# Shaping a minibinder for the molybdopterin synthase sulfur carrier subunit

A phenylalanine on one of the target's strands sits amid a patch of nonpolar side chains, bordered by loops bearing a lysine, a tyrosine and glutamates. This is the site on the molybdopterin synthase sulfur carrier subunit that our two-helix, 64-residue binder faces. All structures and binding outcomes here are computed, not measured.

Target sequence: IVFLLQVCVLYFAKSVELTGVKEEKTVAVPTPISSHDLWKLLVQRHPRLCTLQDGVVLAVRQEYVPIGDQVLTLGDGDEVAVVPPLSGG

Starting binder: DSEESSETDEKQARFLLRMLKRLQKQIKRYAKNGEDPEKVRILKRFYRQLKRIYRDVKRRLRNQ

This is the structural model for those sequences.
Amino acid sequence: IVFLLQVCVLYFAKSVELTGVKEEKTVAVPTPISSHDLWKLLVQRHPRLCTLQDGVVLAVRQEYVPIGDQVLTLGDGDEVAVVPPLSGG
Amino acid sequence: DSEESSETDEKQARFLLRMLKRLQKQIKRYAKNGEDPEKVRILKRFYRQLKRIYRDVKRRLRNQ
Repeated sequence: IVFLLQVCVLYFAKSVELTGVKEEKTVAVPTPISSHDLWKLLVQRHPRLCTLQDGVVLAVRQEYVPIGDQVLTLGDGDEVAVVPPLSGG
Repeated sequence: DSEESSETDEKQARFLLRMLKRLQKQIKRYAKNGEDPEKVRILKRFYRQLKRIYRDVKRRLRNQ
């Protein structure tokens, strides 16, 4: 069973440059959703995010979430953060 | 414009600080209980990344 929920997406560092925004308060996301599919949804929304592919990390409700097959159950108003990889590092 | 940017940066700083605190507790818990050194290493790298971003956001707030 899949539900559409609205989450708040926070962008940090280079992801702000790639999206043009620091925050999107009402992003519709199906749940349950894998962290990989959540990332794909964000890339569909902001195509330039694809340049971060390796090393980007999501945080859900302020918890580290590796991008992969981990399935997330999101709630309305949950915060999803996009944290790009260390540059030059 | 600059007031909106300042409020958003302040929100980002608060989010990052809270996340750093939670991550530090998580790292300590895994190190104390865990036999999962790869996860601890990944979390420490992420902590370092977040701390760098946090420092940059705080610098922006200070330089307004």

Each candidate mutates the baseline, the best binder so far.

## 1. Is Phe15His/Arg48Tyr/Arg52Ser/Arg60Trp a neutral change for binding?

No, it is predicted to be highly detrimental, with no reliable bound structure. The binder's Phe15 normally lies against target Leu10, Phe12, Gln62, Glu79 and Ala81, while the other three positions touch little. Polar histidine may suit that largely greasy patch poorly, though no mutation is isolated here.

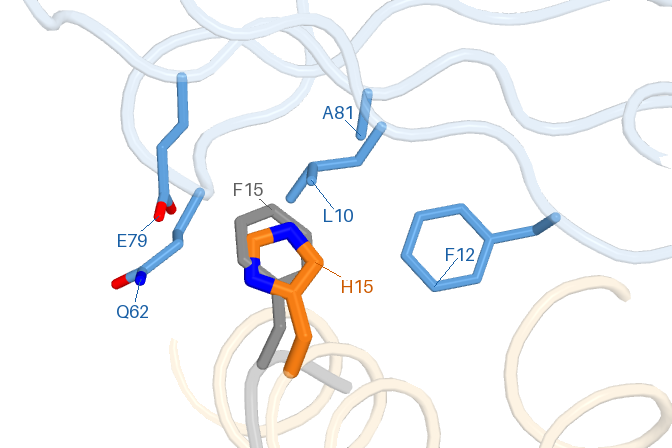
Phe15His near target Leu10, Phe12 and Ala81, with the old side chain gray, the new one orange and target residues blue. Only one of the repeated predictions is pictured each time, with dashes for its possible hydrogen bonds; only those that persist from model to model count as bonds in the text.

## 2. Does Ser5Glu/Lys11Phe/Leu50Phe outperform the baseline?

No, it underperforms in the prediction. Glu5 loses serine's hydrogen bond to target Lys22. Phe11 still touches target Leu10 but cannot form lysine's salt bridge to target Glu23. Phe50 keeps target Val83, while the binder's Phe46 loses it. The missing polar links plausibly contribute.

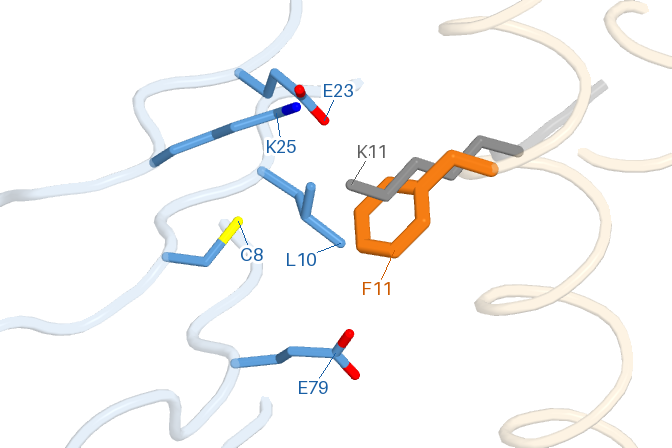
Lys11Phe near target Leu10 and Glu23.

## 3. Does Ile42Phe/Leu43Phe/Gln49Asn/Arg60Glu weaken or strengthen binding?

It strengthens predicted binding and becomes the baseline. Both new rings on the second helix rest on target Tyr64, which Ile42 only grazed. Asn49 preserves the hydrogen bond to the backbone of target Pro84. Glu60 replaces a like-charge encounter with a salt bridge to target Lys22. Better packing and charge pairing may both help.

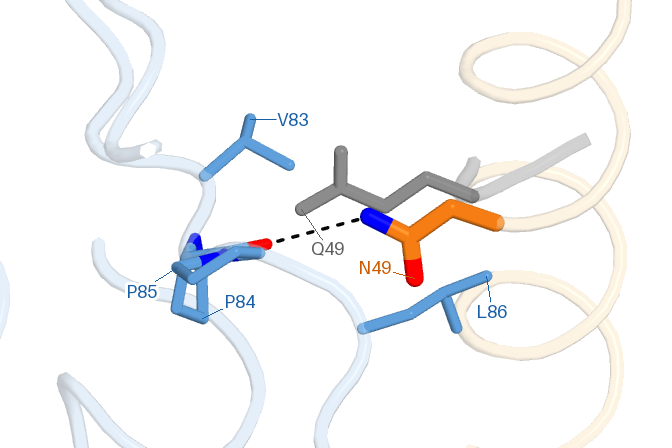
Gln49Asn beside target Pro84, Pro85 and Leu86.

## 4. Is Thr8Val/Phe15Leu/Arg22Tyr/Arg52Ser worth synthesizing for tighter binding?

No, it is expected to bind worse. Leu15 reaches only target Leu10 and Phe12, giving up the ring's wider coverage. Val8 loses a hydrogen bond to target Glu23, the binder's Tyr22 loses the salt bridge to target Glu63, and Ser52 falls short of target Leu86. The blame cannot yet be divided.

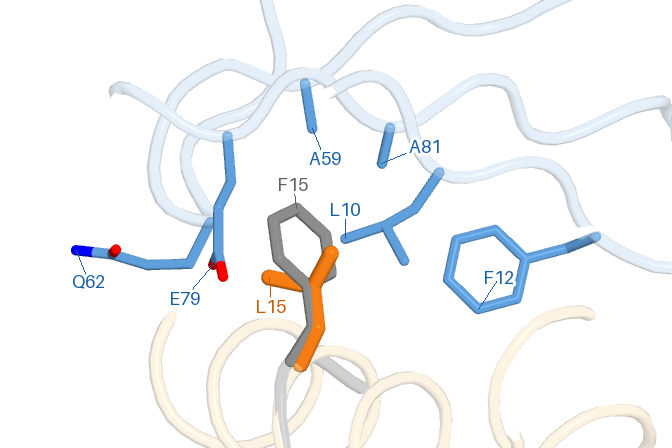
Phe15Leu among target Leu10, Phe12, Ala59 and Ala81.

## 5. Is Glu35Arg an upgrade?

No, it is a predicted sidegrade, so the baseline stays. Neither side chain at this binder loop position touches the target steadily, which probably explains why reversing the charge matters so little.

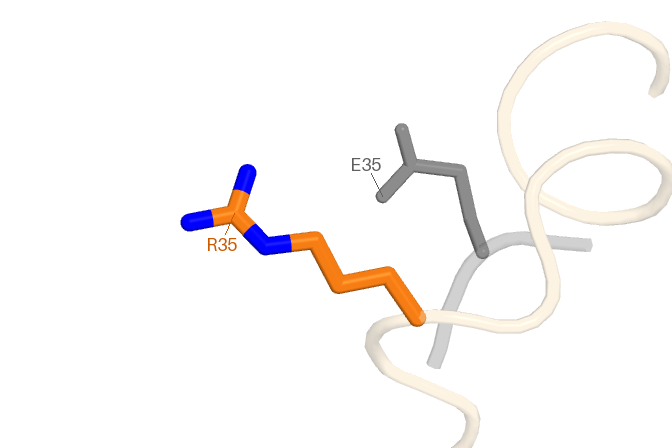
Glu35Arg, with no target residue close enough to draw.

## 6. Does Phe46Leu reduce the binder's hold on the target?

No, the modelled hold becomes firmer, and Leu46 is carried forward. Leucine keeps contact with target Val57 and Tyr64 but loses target Val83. The contacts do not explain the gain; perhaps the smaller side chain fits more comfortably.

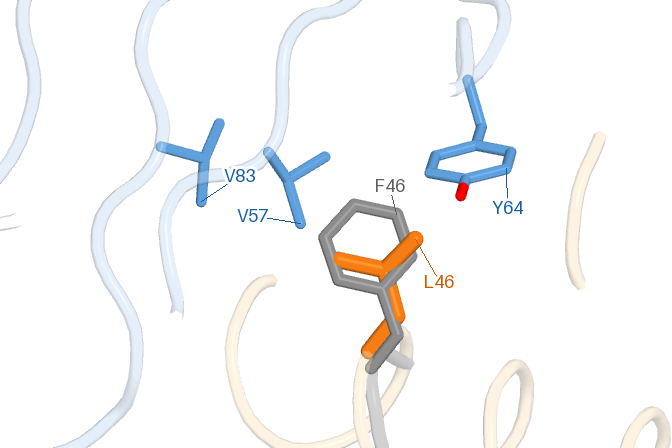
Phe46Leu near target Val57, Tyr64 and Val83.

## 7. Is Met19Phe neutral as far as binding goes?

Yes, it is computed to be neutral, and methionine stays. The ring covers the same target residues, Ala59, Gln62 and Tyr64, and adds Glu63. Either large nonpolar side chain seems adequate.

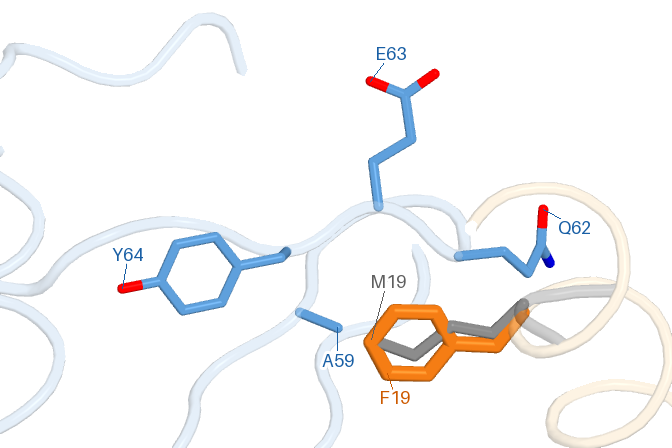
Met19Phe against target Ala59, Gln62, Glu63 and Tyr64.

## 8. Does the Asp9Leu candidate bind better than the baseline?

Yes, it is predicted to, and it takes over as baseline. Aspartate's salt bridge with target Lys22 gives way to leucine packing against that residue. Lysine has a long hydrocarbon stem, and covering it may be worth more than a second charge pair alongside the binder's Glu60.

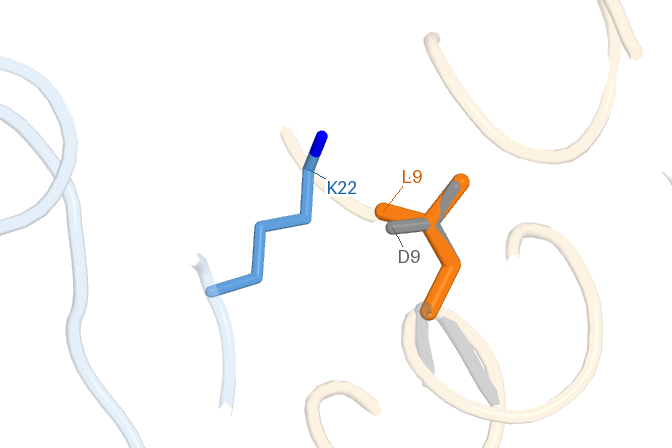
Asp9Leu beside target Lys22.

## 9. Does Thr8Val strengthen or weaken binding?

Neither: predicted binding is steady, and threonine stays. The similarly shaped valine still nestles against target Lys22 and Glu23 but lacks the hydroxyl that bonds to Glu23. That bond appears dispensable, suggesting that candidate 4 suffered from its other mutations.

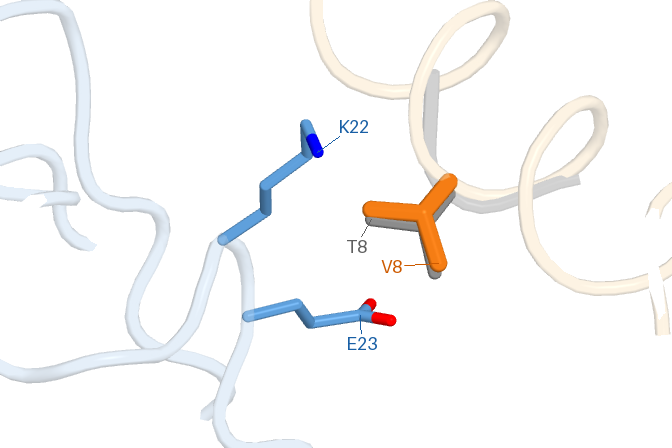
Thr8Val beside target Lys22 and Glu23.

## 10. Is Ser5Leu/Met19Phe/Lys32Arg worth making for a tighter binder?

Yes, the prediction favors it, and all three mutations are kept. Leu5 reaches target Lys22, where serine no longer made steady contact, and the binder's Gln12 regains a hydrogen bond to that lysine's backbone. Phe19 again adds target Glu63 but was neutral alone, and position 32 stays clear of the target. Leu5 is thus the likeliest contributor, though untested alone.

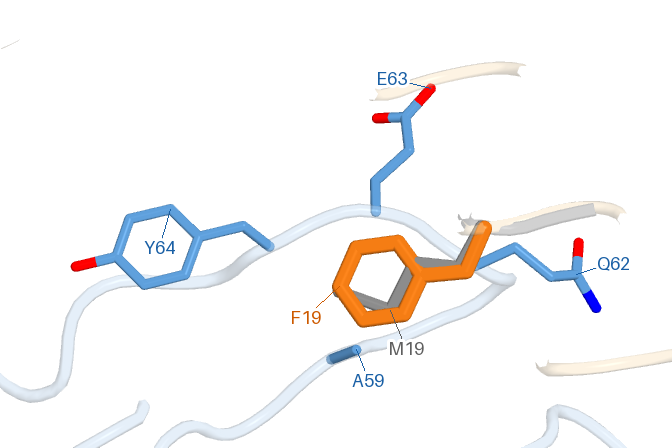
Met19Phe near target Ala59, Gln62, Glu63 and Tyr64.

## 11. Is Phe15Tyr/Phe19Tyr/Phe42Leu/Phe43Ile an upgrade?

No, it is a large predicted downgrade, and the binder sits differently. Tyr15 moves toward target Lys22, Tyr19 takes over target Leu10 and Phe12, and Ile43 leaves target Tyr64 for Gln62. Hydroxyls may be awkward to bury here, and the smaller residues at 42 and 43 may anchor less well.

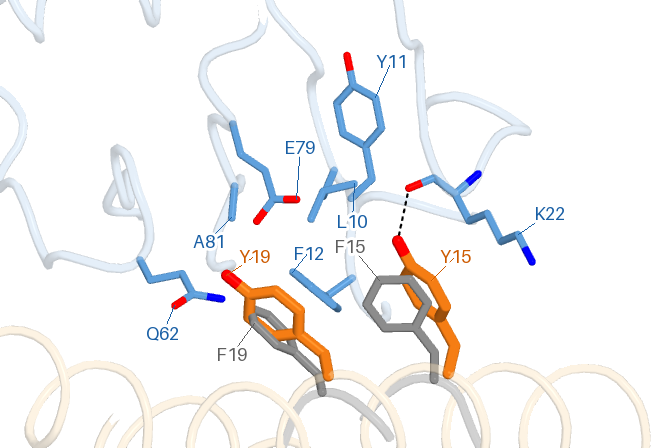
Phe15Tyr and Phe19Tyr near target Leu10, Phe12 and Lys22, with the old binder laid onto the new pose.

## 12. Does Gln12Lys/Phe42Thr/Phe43Leu/Arg45Leu loosen the hold?

Yes, the computed hold is reduced. The binder's Lys12 keeps the backbone hydrogen bond to target Tyr11 but loses target Lys22, as do the binder's Thr8 and Leu9, perhaps through charge repulsion. Thr42 also loses target Tyr64, although Leu43 retains it. Position 45 makes no steady contact either way.

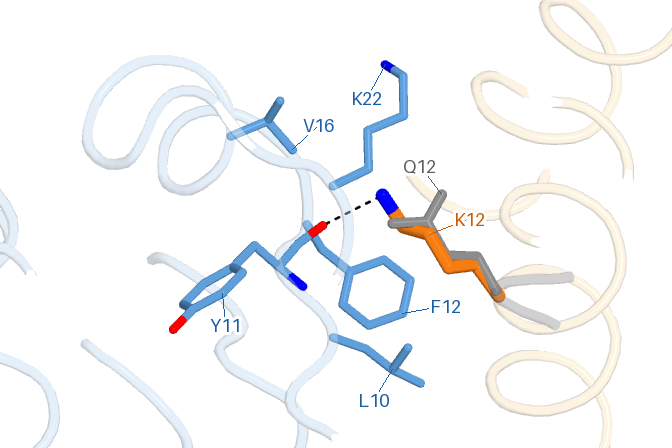
Gln12Lys near target Tyr11, Phe12 and Lys22.

## 13. Is Arg22Lys/Lys28Asp/Arg45Ser a neutral change?

Yes, it is neutral in the prediction, leaving the baseline in place. The binder's new Lys22 trades a salt bridge with target Glu63 for hydrogen bonds to target Gln62 and the backbone of Arg61. Positions 28 and 45 remain off the interface.

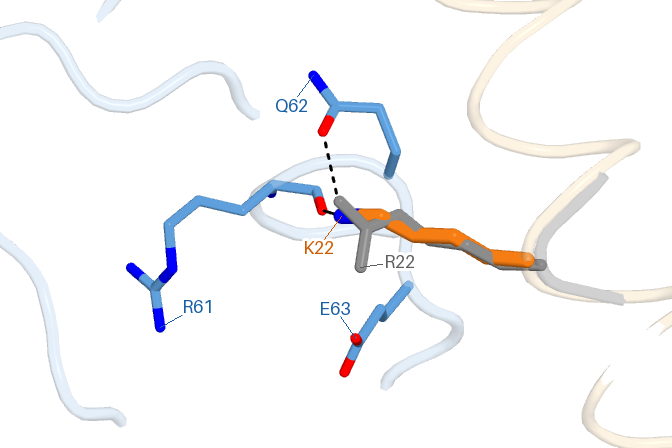
Arg22Lys beside target Arg61, Gln62 and Glu63.

## 14. Does Arg22Leu outperform the baseline?

No, the two are expected to perform alike, and arginine stays. Leucine still leans on target Gln62 but forms no salt bridge to target Glu63. Together with the lysine result, this suggests that the bridge adds little.

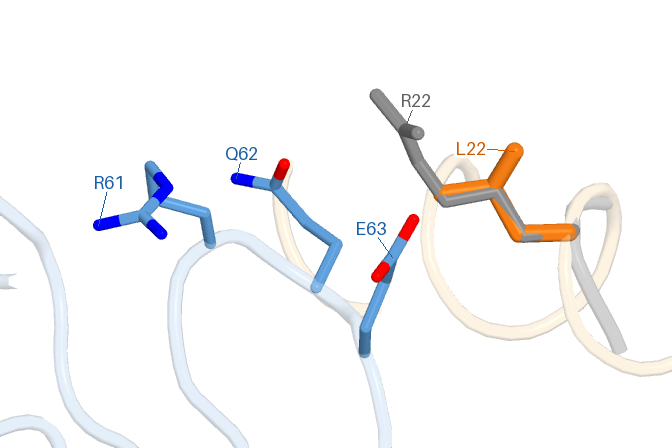
Arg22Leu beside target Gln62 and Glu63.

## 15. Does Leu9Phe/Leu16Ile/Arg18Leu weaken or strengthen binding?

It weakens modelled binding. The three positions keep their target partners, Lys22, Phe12 and Gln62 respectively. Elsewhere, despite some new polar contacts, the binder's Phe15 loses target Phe12, and its Gln12 and Glu60 lose their bonds to target Lys22. The altered shapes may unsettle their neighbors.

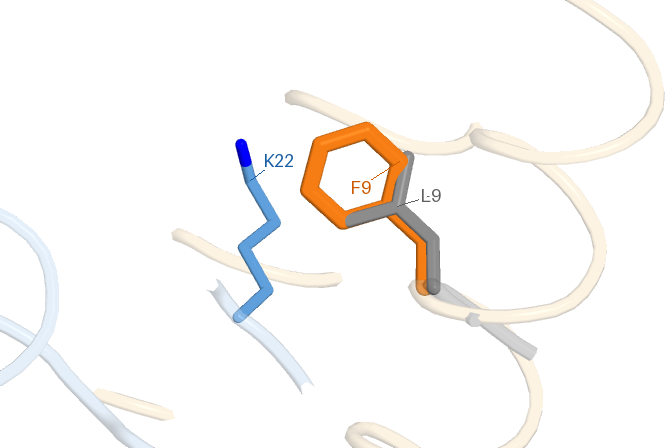
Leu9Phe beside target Lys22.

## 16. Is Phe42Tyr worth synthesizing for tighter binding?

Probably not, since predicted binding looks unchanged, and phenylalanine stays. Both rings lie against target Tyr64, and the added hydroxyl finds no target partner.

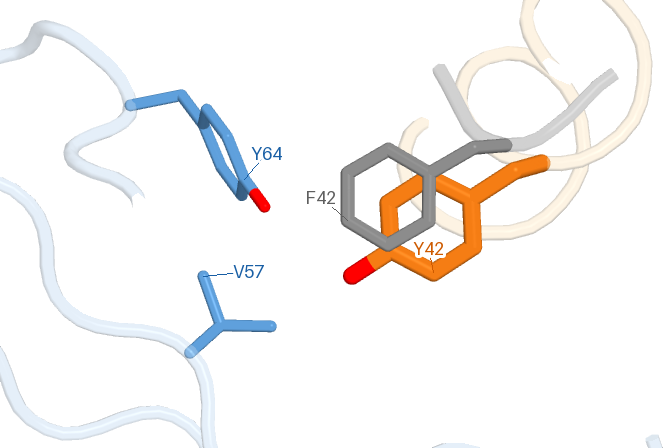
Phe42Tyr near target Val57 and Tyr64.

## 17. Is Thr8Glu/Leu50Met/Ile53Thr an upgrade?

No, the computed downgrade is large, and the binder shifts. Glu8 loses target Lys22 and Glu23, possibly repelled by the latter. Met50 leaves target Val83 for Tyr64, and the smaller, polar Thr53 abandons target Phe12 and Ala13. The binder's Asn49 also loses its backbone bond. No single cause can be picked out.

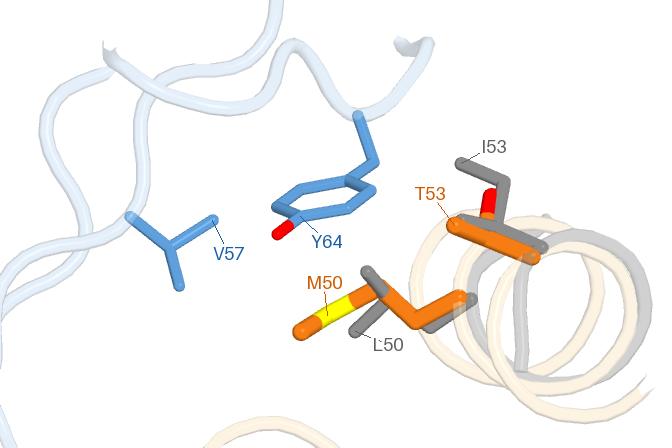
Ile53Thr and Leu50Met near target Val57 and Tyr64, with the old binder laid onto the new pose.

## 18. Does Leu16Lys/Arg18Asn/Arg45Leu reduce the hold on the target?

Yes, the predicted hold drops sharply, and no trustworthy complex emerges. Lysine puts a charge where leucine covered target Phe12, a plausible cause. The shorter Asn18 may also miss target Gln62, while position 45 has no steady contact to lose.

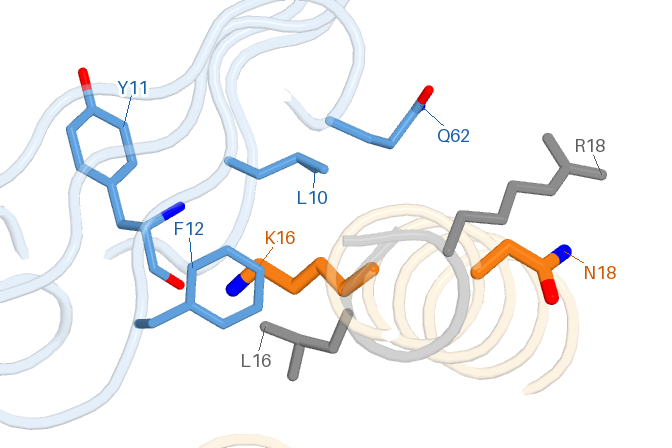
Leu16Lys and Arg18Asn near target Phe12 and Gln62, with the variant laid onto the earlier design's pose.

## What does this target want from a binder?

The best design is candidate 10, which builds on candidates 3, 6 and 8. It has a confidently modelled interface and is predicted to bind far better than the start.

Final binder: DSEELSETLEKQARFLLRFLKRLQKQIKRYARNGEDPEKVRFFKRLYRNLKRIYRDVKRELRNQ

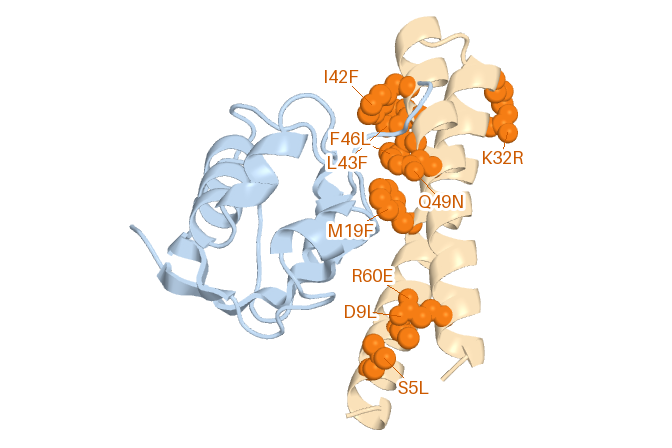
The final complex, with the target pale blue, the binder pale orange and side chains that differ from the start as orange spheres.

The predictions favor a nonpolar center, with the binder's Phe15, Leu16 and Ile53 around target Phe12, and its Leu50 on target Val83. Near target Tyr64, they favor methionine or phenylalanine at binder position 19, rings at 42 and 43, and leucine over phenylalanine at 46.

Around target Lys22, they favor leucine at binder position 9 and probably 5, with Glu60 supplying the opposite charge. The binder's Gln12 and Asn49 bond to the target's backbone, and its Lys11 pairs with target Glu23. Binder position 22 tolerates arginine, lysine or leucine, and position 8 takes threonine or valine.

Avoid smaller or more polar residues in the center, positive charge facing target Lys22, and negative charge beside target Glu23, bearing in mind that these warnings come from mutations tested in groups.